# Minibinder variants against an Alveolata CS domain-containing protein

The target was a CS domain-containing protein from Alveolata, or possibly one domain of it.

Target sequence: MMGGKGGGMGGKGGGGGEDKDEVEKAAADGKYHWQQKGEEIQVRFPSETALTKKDVSVKFKRASLQVTVQGVIMLDGALKGTVEVDECTWCLAPGGTELQVMLTKQSEGDWASLMQ

Starting binder sequence: SESEALFILLEAIDEMLRMEGIRATLLRFRREKKKVYRAYWRADDGRNFVFEVNTKTRSFALEREYLN

The predicted pose of the binder on its target:
């Protein structure tokens, strides 16, 4: 459908400068993957079982994050930098296949790691 | 809640793709601005779909479709 002339240039530069890549990094313990671009951070928690809203607890604070999935603490501690709490959110992917957490950094600079 | 609105809209996108015969997985999404997100999907056949998702209007729209 949109594979024609506008494929990679899709209209007005909608994907133009975006590389391309945002290298997703994995946690050493394998519990999450994360990536960042500009002010936004995405953290993914894949699940082998279908998750529902009752399975998830996400608590945002200015400089810390706590994520619990099915009673297991997946993350709990200080973030590398600070976030705008009112702009952070989370959601479940379709079918409950993973939890996705979005953080909005207070400043754009890249974080070398998600957690301290 | 925002999380519930997002889930409902992402489920709707997933259902629409399935009704078109497209098996695809949500890769990630990003906040573009308040209440507006861009959601990235990858189909098993290699196509990529980018949707704009708006939790204020509770709607979504295909923004871009491409291979690779």
């Amino acid at each position: 459908m949109m594979g024609g002339k506008g494929g990679g240039m899709g209209g007005k530069g909608g994907g133009g400068g975006e590389d391309k890549d945002e290298v997703e990094k994995a946690a050493a313990d394998g519990k999450y993957h994360w990536q960042q671009k500009g002010e936004e951070i995405q953290v993914r928690f894949p699940s082998e079982t279908a998750l529902t809203k009752k399975d998830v607890s996400v608590k945002f604070k200015r400089a810390s994050l706590q994520v619990t999935v099915q009673g297991v603490i997946m993350l709990d501690g200080a973030l590398k930098g600070t976030v705008e709490v009112d702009e952070c959110t989370w959601c479940l992917a379709p079918g409950g296949t993973e939890l996705q957490v979005m953080l909005t950094k207070q400043s754009e600079g890249d974080w070398a790691s998600l957690m301290q | 809640s925002e999380s519930e609105a997002l889930f409902i809209l992402l489920e709707a996108i997933d259902e629409m793709l399935r009704m078109e015969g497209i098996r695809a997985t949500l890769l990630r999404f990003r906040r573009e601005k308040k209440k507006v997100y861009r959601a990235y999907w990858r189909a098993d056949d290699g196509r990529n779909f980018v949707f704009e998702v708006n939790t204020k209007t509770r709607s979504f729209a295909l923004e871009r479709e491409y291979l690779n």

All structures and binding outcomes here were computed, and none was measured.

## Variant 1: serine in place of Glu2

In the starting design, which was the first template, Glu2 lay at the beginning of the binder's helix and grazed target Thr89. The variant scored level with the template, which was retained. Ser2 was equally peripheral, and a new hydrogen bond from binder Ser3 to Thr89 brought no evident benefit.

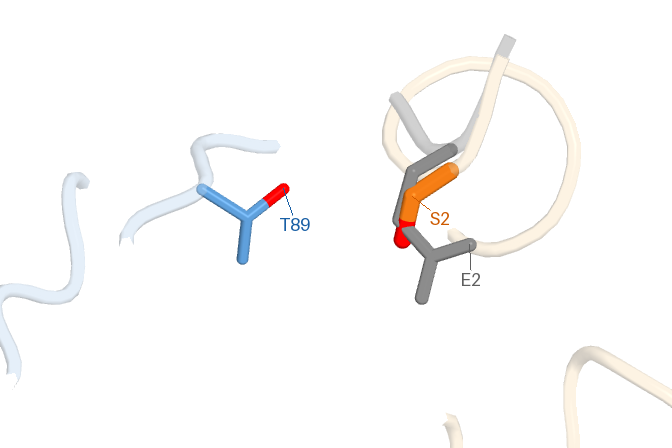
Serine in place of Glu2 near target Thr89, with the old side chain gray, the new one orange and target residues blue. Each close-up shows one of several predicted models, with close polar atoms joined by dashes; the discussion ignores those that don't recur across predictions.

## Variant 2: proline in place of Ser3

Binder Ser3, in the first helical turn, rested against target Trp90 and hydrogen-bonded to its backbone. The edit gave a predicted gain and was carried forward. Pro3 kept the packing without the bond, and the pose shifted, bringing binder Leu10, Leu26 and Phe29 against target Cys91, Gln100 and Thr89, respectively. Proline fits well at helix starts, and its rigidity may have favored this seating.

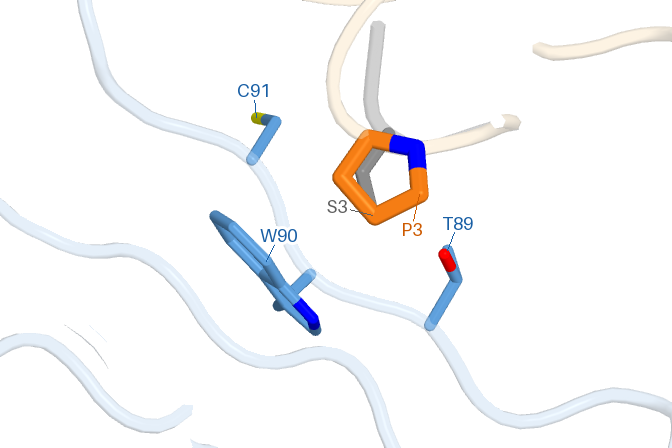
Proline in place of Ser3, with target Thr89, Trp90 and Cys91.

## Variant 3: serine in place of Phe29

From the binder's first strand, Phe29 covered target Thr89, Trp90, Cys91, Gln100 and Met102. Serine came out ahead in the prediction and entered the template. It touched Met102 and hydrogen-bonded to Gln100 through both backbone and side chain, while binder Arg30 and Arg31 settled against target Glu40. These additions plausibly made up for the lost aromatic surface.

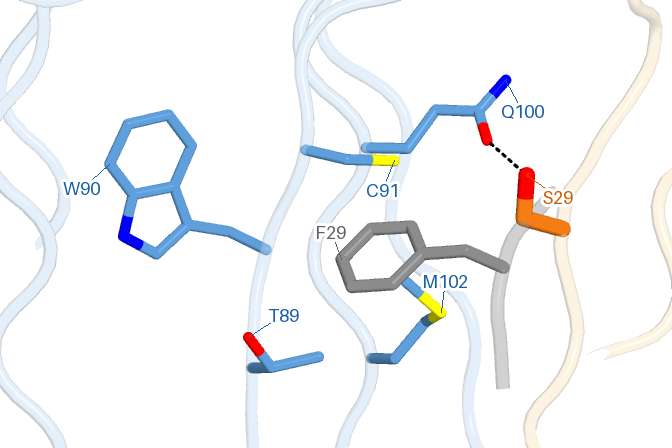
Serine in place of Phe29, with target Thr89, Trp90, Cys91, Gln100 and Met102.

## Variant 4: glutamine in place of Glu20, phenylalanine in place of Leu26, lysine in place of Arg30

The binder's helical Glu20 had no regular partner. On its first strand, Leu26 met target Ala93 and Pro94, while Arg30 formed salt bridges with target Asp19 and Glu22 and lay against Lys37, Glu40 and Gln42.

The predicted loss was large, and the template stood. Gln20 remained unengaged, Phe26 added target Cys91 and Gln100, and Lys30 merely brushed Glu40. Binder Ser29 also lost its side-chain bond to Gln100. Missing salt bridges or crowding by the ring could have been responsible.

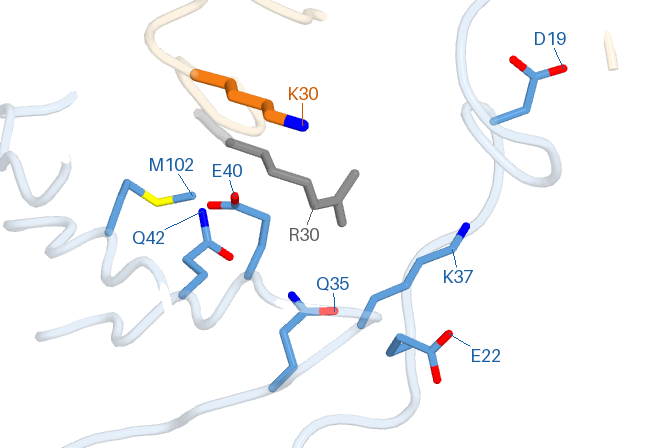
Lysine in place of Arg30, with target residues including Asp19, Glu22 and Glu40.

## Variant 5: valine in place of Pro3

Pro3 sat against target Trp90 at the start of the binder's helix. Valine scored below the template, so proline stayed. Val3 still reached Trp90, but binder Phe7 lost target Ala93, and binder Arg64 lost a hydrogen bond to target Gly16. Proline's advantage therefore seemed to involve backbone geometry as well as nonpolar contact.

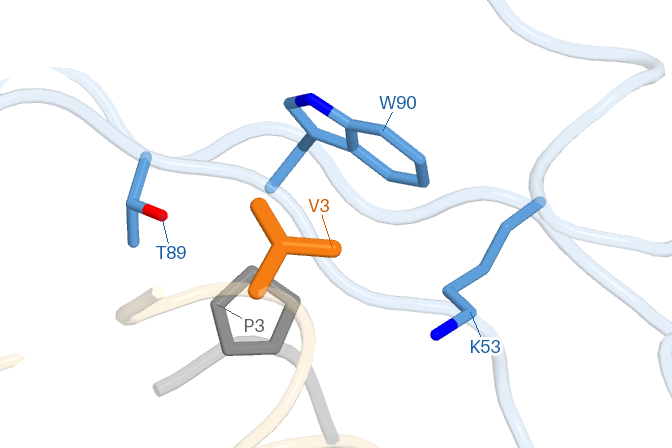
Valine in place of Pro3, with target Lys53, Thr89 and Trp90.

## Variant 6: isoleucine in place of Glu20

Glu20, late in the binder's helix, made no lasting target contact. The prediction was essentially unchanged, and the edit was left out. Ile20 reached Met9 in the target's glycine-rich tail, a stretch perhaps too flexible to reward one more hydrophobic contact.

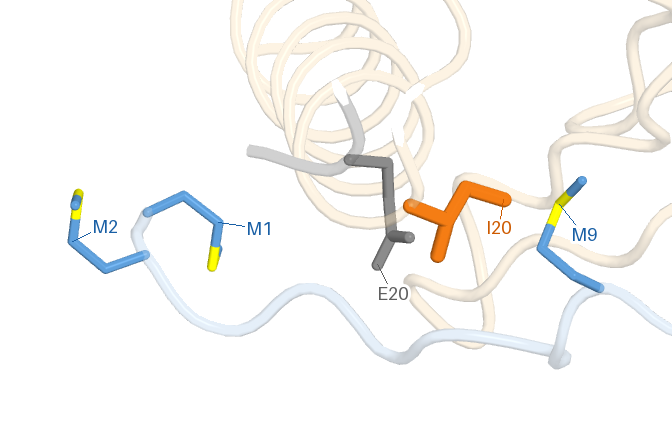
Isoleucine in place of Glu20, with target Met1, Met2 and Met9.

## Variant 7: isoleucine in place of Phe7, tyrosine in place of Arg31, phenylalanine in place of Tyr40

The binder's helical Phe7 touched target Leu92 and Ala93. Its first-strand Arg31 formed salt bridges with target Glu40 and Glu87, and its second-strand Tyr40 hydrogen-bonded to target Asp19.

This variant came out far behind in the prediction and was dropped. It could not be placed reliably on the target, so its contacts were unknown. Removing a positive charge and a hydroxyl that faced acidic residues may have contributed.

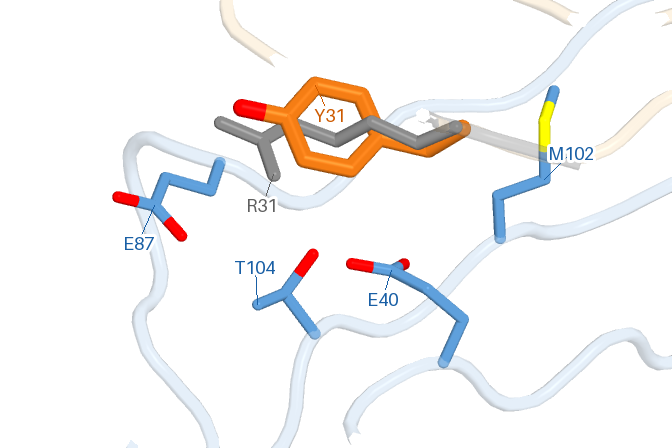
Tyrosine in place of Arg31, overlaid on the template's pose, with target Glu40, Glu87, Met102 and Thr104.

## Variant 8: serine in place of Leu62

Leu62, on the binder's fourth strand, skimmed target Lys5, Gly8, Met9 and Gly10. The predicted effect was neutral, and leucine was retained. The pose moved and Ser62 only brushed Lys5, suggesting that these light contacts had contributed little.

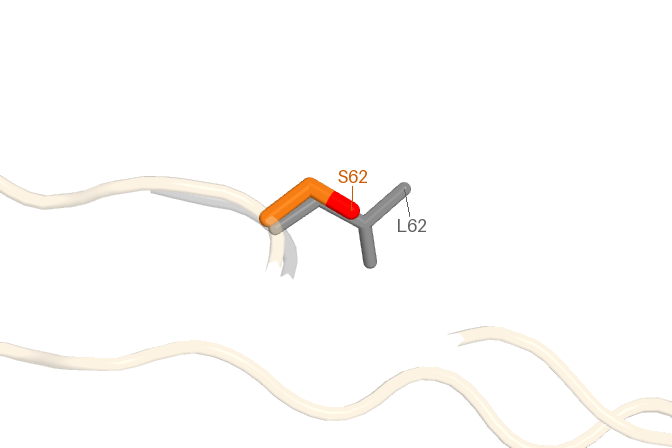
Serine in place of Leu62, with the old binder overlaid on the new pose and no target residue near enough to draw.

## Variant 9: aspartate in place of Glu63

Binder Glu63, also on the fourth strand, made glancing contact with target Lys12. The variant scored about even with the template and was not adopted. Asp63 kept the negative charge and lightly touched target Lys12 and Gly13, so side-chain length appeared unimportant here.

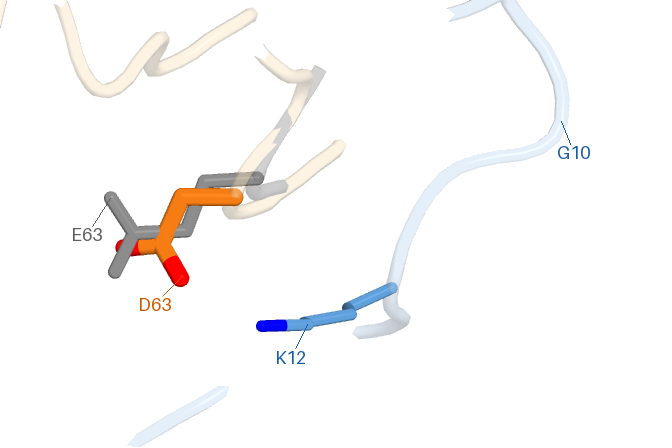
Aspartate in place of Glu63, with target Gly10 and Lys12.

## Variant 10: glutamine in place of Arg28

On the binder's first strand, Arg28 lay against target Gln42 and hydrogen-bonded to the backbone of target Asp19. The predicted effect was strongly negative, and arginine stayed. Gln28 made only faint contacts, while binder Leu10, Ser29 and Arg30 lost their packing against target Cys91, Met102 and Glu40, respectively. Arginine's reach, and perhaps its charge near an acidic stretch, probably steadied the wider interface.

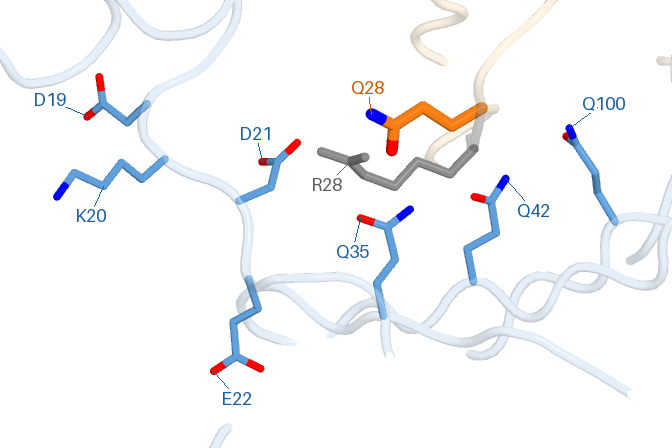
Glutamine in place of Arg28, with target residues including Asp19, Gln42 and Gln100.

## Variant 11: glutamine in place of Glu20, phenylalanine in place of Ser29, phenylalanine in place of Tyr37

In the binder, helical Glu20 lacked a steady partner, first-strand Ser29 engaged target Gln100 and Met102, and second-strand Tyr37 touched target Thr89 and Met102.

The combination scored above the template and replaced it. Gln20 met target Met9, Phe29 again covered the patch around target Cys91, and Phe37 kept Thr89. Binder Leu26 gained a backbone hydrogen bond to Gln100, and binder Arg30 no longer sat near the like-charged target Lys37. Since serine alone had beaten phenylalanine at position 29, the ring's value may have depended on its neighbors, or the other edits may have outweighed its cost.

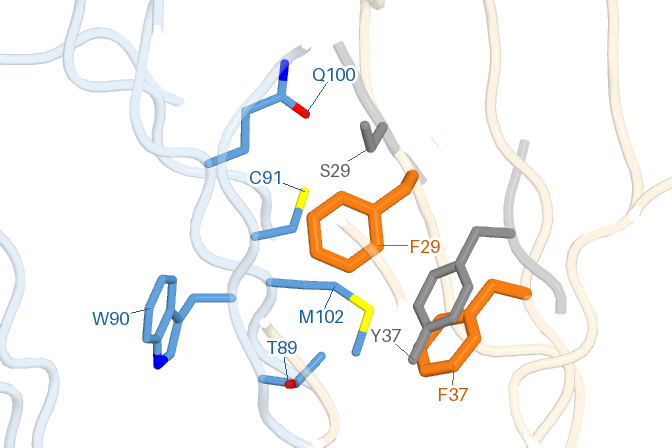
Phenylalanine in place of both Ser29 and Tyr37, with target Thr89, Trp90, Cys91, Gln100 and Met102.

## Variant 12: leucine in place of Ile22, aspartate in place of Phe60, glutamine in place of Glu65

Ile22, in a binder loop, grazed target Met9. Along the fourth strand, Phe60 paired backbone to backbone with target Lys5 and Gly7, as did Glu65 with target Lys12 and Gly14.

The prediction hardly moved, and the template was kept. Leu22 stayed marginal, Asp60 disengaged, and Gln65 hydrogen-bonded to the Met9 backbone. The tail's particular pairing seemed replaceable.

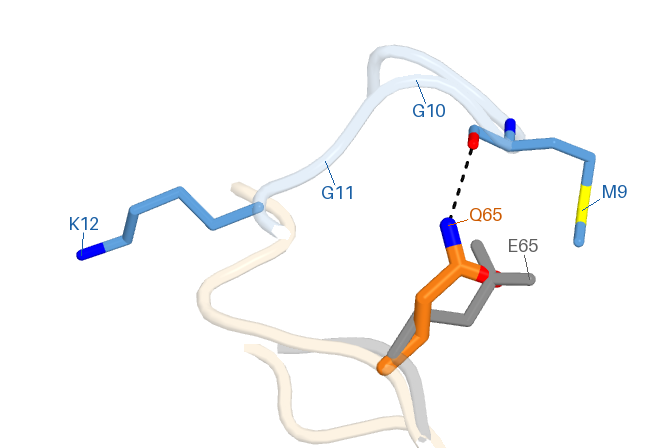
Glutamine in place of Glu65, with target Met9 through Lys12.

## Variant 13: leucine in place of Glu65

Binder Glu65 held target Lys12 and Gly14 through fourth-strand backbone hydrogen bonds. Leucine came out level in the prediction and was not carried forward. It kept the Gly14 bond and leaned on target Gly13, consistent with a contact that depended little on the side chain.

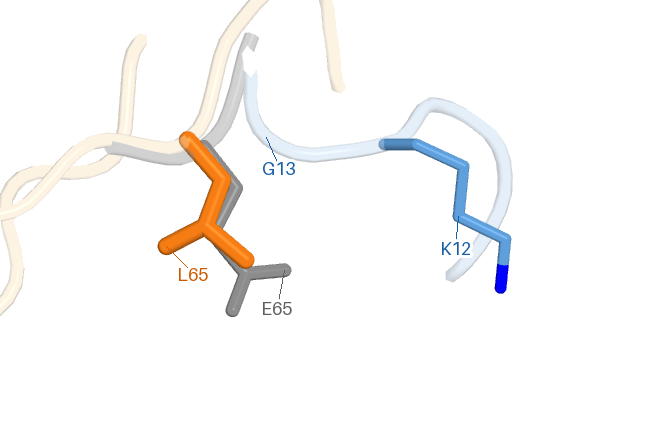
Leucine in place of Glu65, with target Lys12 and Gly13.

## Variant 14: lysine in place of Arg31, valine in place of Phe60, glycine in place of Leu67

The binder's first-strand Arg31 touched target Glu87 and Met102 and hydrogen-bonded to the Glu87 backbone. Its fourth-strand Phe60 paired with target Lys5 and Gly7, and Leu67, near the chain's end, brushed target Gly14.

A predicted loss left the template unchanged. In a shifted pose, Lys31 kept Met102 but traded the backbone bond for a salt bridge to Glu87, while Val60 and Gly67 had no steady contacts. Binder Leu27 lost its backbone bond to target Gln42. Replacing Phe60 had been tolerated in variant 12, which cast some suspicion on Lys31 without isolating it.

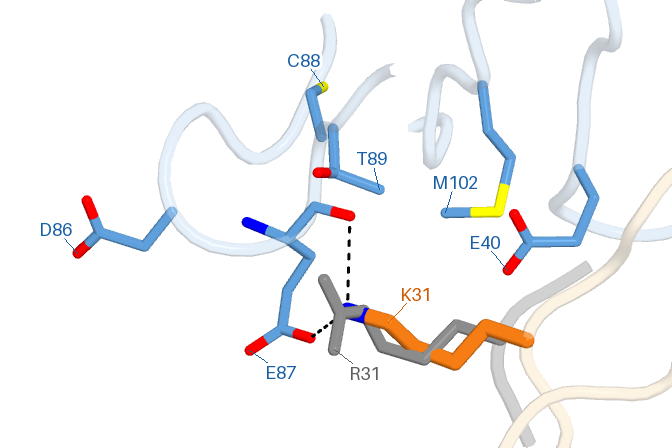
Lysine in place of Arg31, with target residues including Glu40, Glu87 and Met102.

## Variant 15: threonine in place of Glu11, serine in place of Leu26, aspartate in place of Asn68

The binder's helical Glu11 rested on target Pro94 and hydrogen-bonded to the Gly95 backbone. Its first-strand Leu26 contacted target Ala93, Pro94 and Gln100, and terminal Asn68 grazed target Lys20.

The variant scored far below the template and was set aside. The pose changed, Thr11 scarcely reached Pro94, and neither Ser26 nor Asp68 held a contact. Shortening two side chains around Pro94 likely stripped away useful packing, although their shares were not separable.

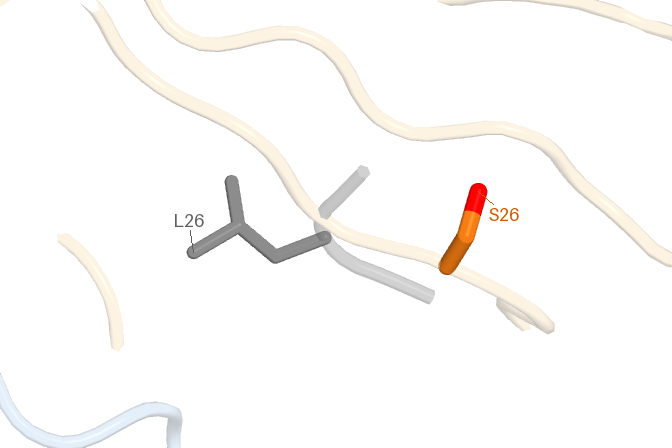
Serine in place of Leu26, with the old binder overlaid on the new pose and no target residue near enough to draw.

## Variant 16: valine in place of Ala5, glutamate in place of Phe37, tyrosine in place of Asn68

In the binder, helical Ala5 had no stable partner, second-strand Phe37 lay against target Thr89, and terminal Asn68 skimmed target Lys20.

The edits brought a large predicted loss and were discarded. None of the new residues engaged the target steadily. Binder Phe29 also lost Thr89, and binder Leu26 lost its backbone bond to target Gln100. A carboxylate at position 37 may have disrupted the aromatic packing, though it was not tested alone.

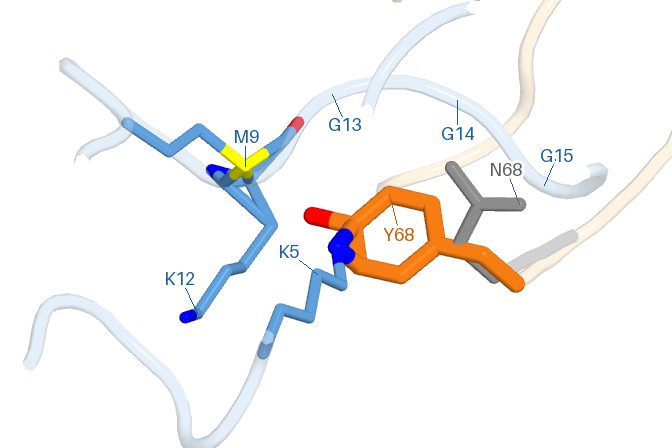
Tyrosine in place of Asn68, with the old binder overlaid on the new pose and target residues including Lys5, Met9 and Lys12.

## Variant 17: alanine in place of Phe7, aspartate in place of Ser59, glutamine in place of Arg64

Phe7, on the binder's helix, touched target Leu92 and Ala93. On its fourth strand, Ser59 brushed target Lys5 and Arg64 formed a salt bridge with target Glu18.

No appreciable change was predicted, and the template remained. Ala7 and Gln64 kept only faint contacts, and Asp59 had no steady ones. The contacts did not explain why these losses were tolerated.

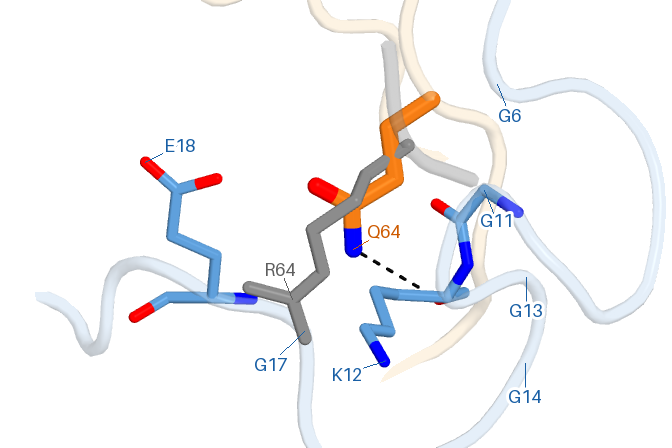
Glutamine in place of Arg64, with target residues including Lys12, Gly17 and Glu18.

## The final template

Variant 11 was the best design overall and came out far ahead of the start in the prediction. It carried proline in place of Ser3, glutamine in place of Glu20 and phenylalanine in place of Tyr37, with position 29 back at its original phenylalanine. Its interface was modelled with confidence.

Final sequence: SEPEALFILLEAIDEMLRMQGIRATLLRFRREKKKVFRAYWRADDGRNFVFEVNTKTRSFALEREYLN

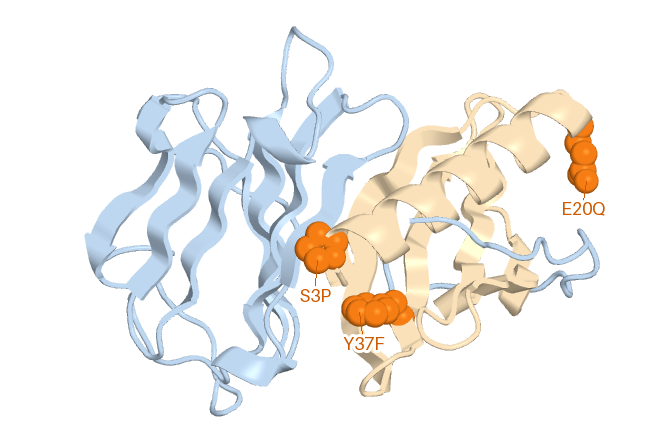
The final complex, with the target pale blue, the binder pale orange and side chains that differ from the start as orange spheres.

## What the predictions favored for this target

The predictions favored a binder whose helix and first two strands covered target Thr89 through Pro94, along with Gln100 and Met102. Single edits supported proline at binder position 3, against target Trp90, and arginine at 28, reaching target Asp19 and Gln42. Position 29 accommodated either a hydrogen-bonding serine or, alongside Gln20 and Phe37, a broadly packing phenylalanine.

Combined edits suggested, less firmly, keeping binder Glu11 and Leu26 around target Pro94, an aromatic ring at 37 against target Thr89, and arginines at 30 and 31 toward the target's acidic residues. Variants that shortened those arginines, resized Leu26 or put a charge at 37 all scored below their templates, making these the edits to avoid. Changes facing the target's glycine-rich tail were mostly neutral and offered little predicted gain in binding.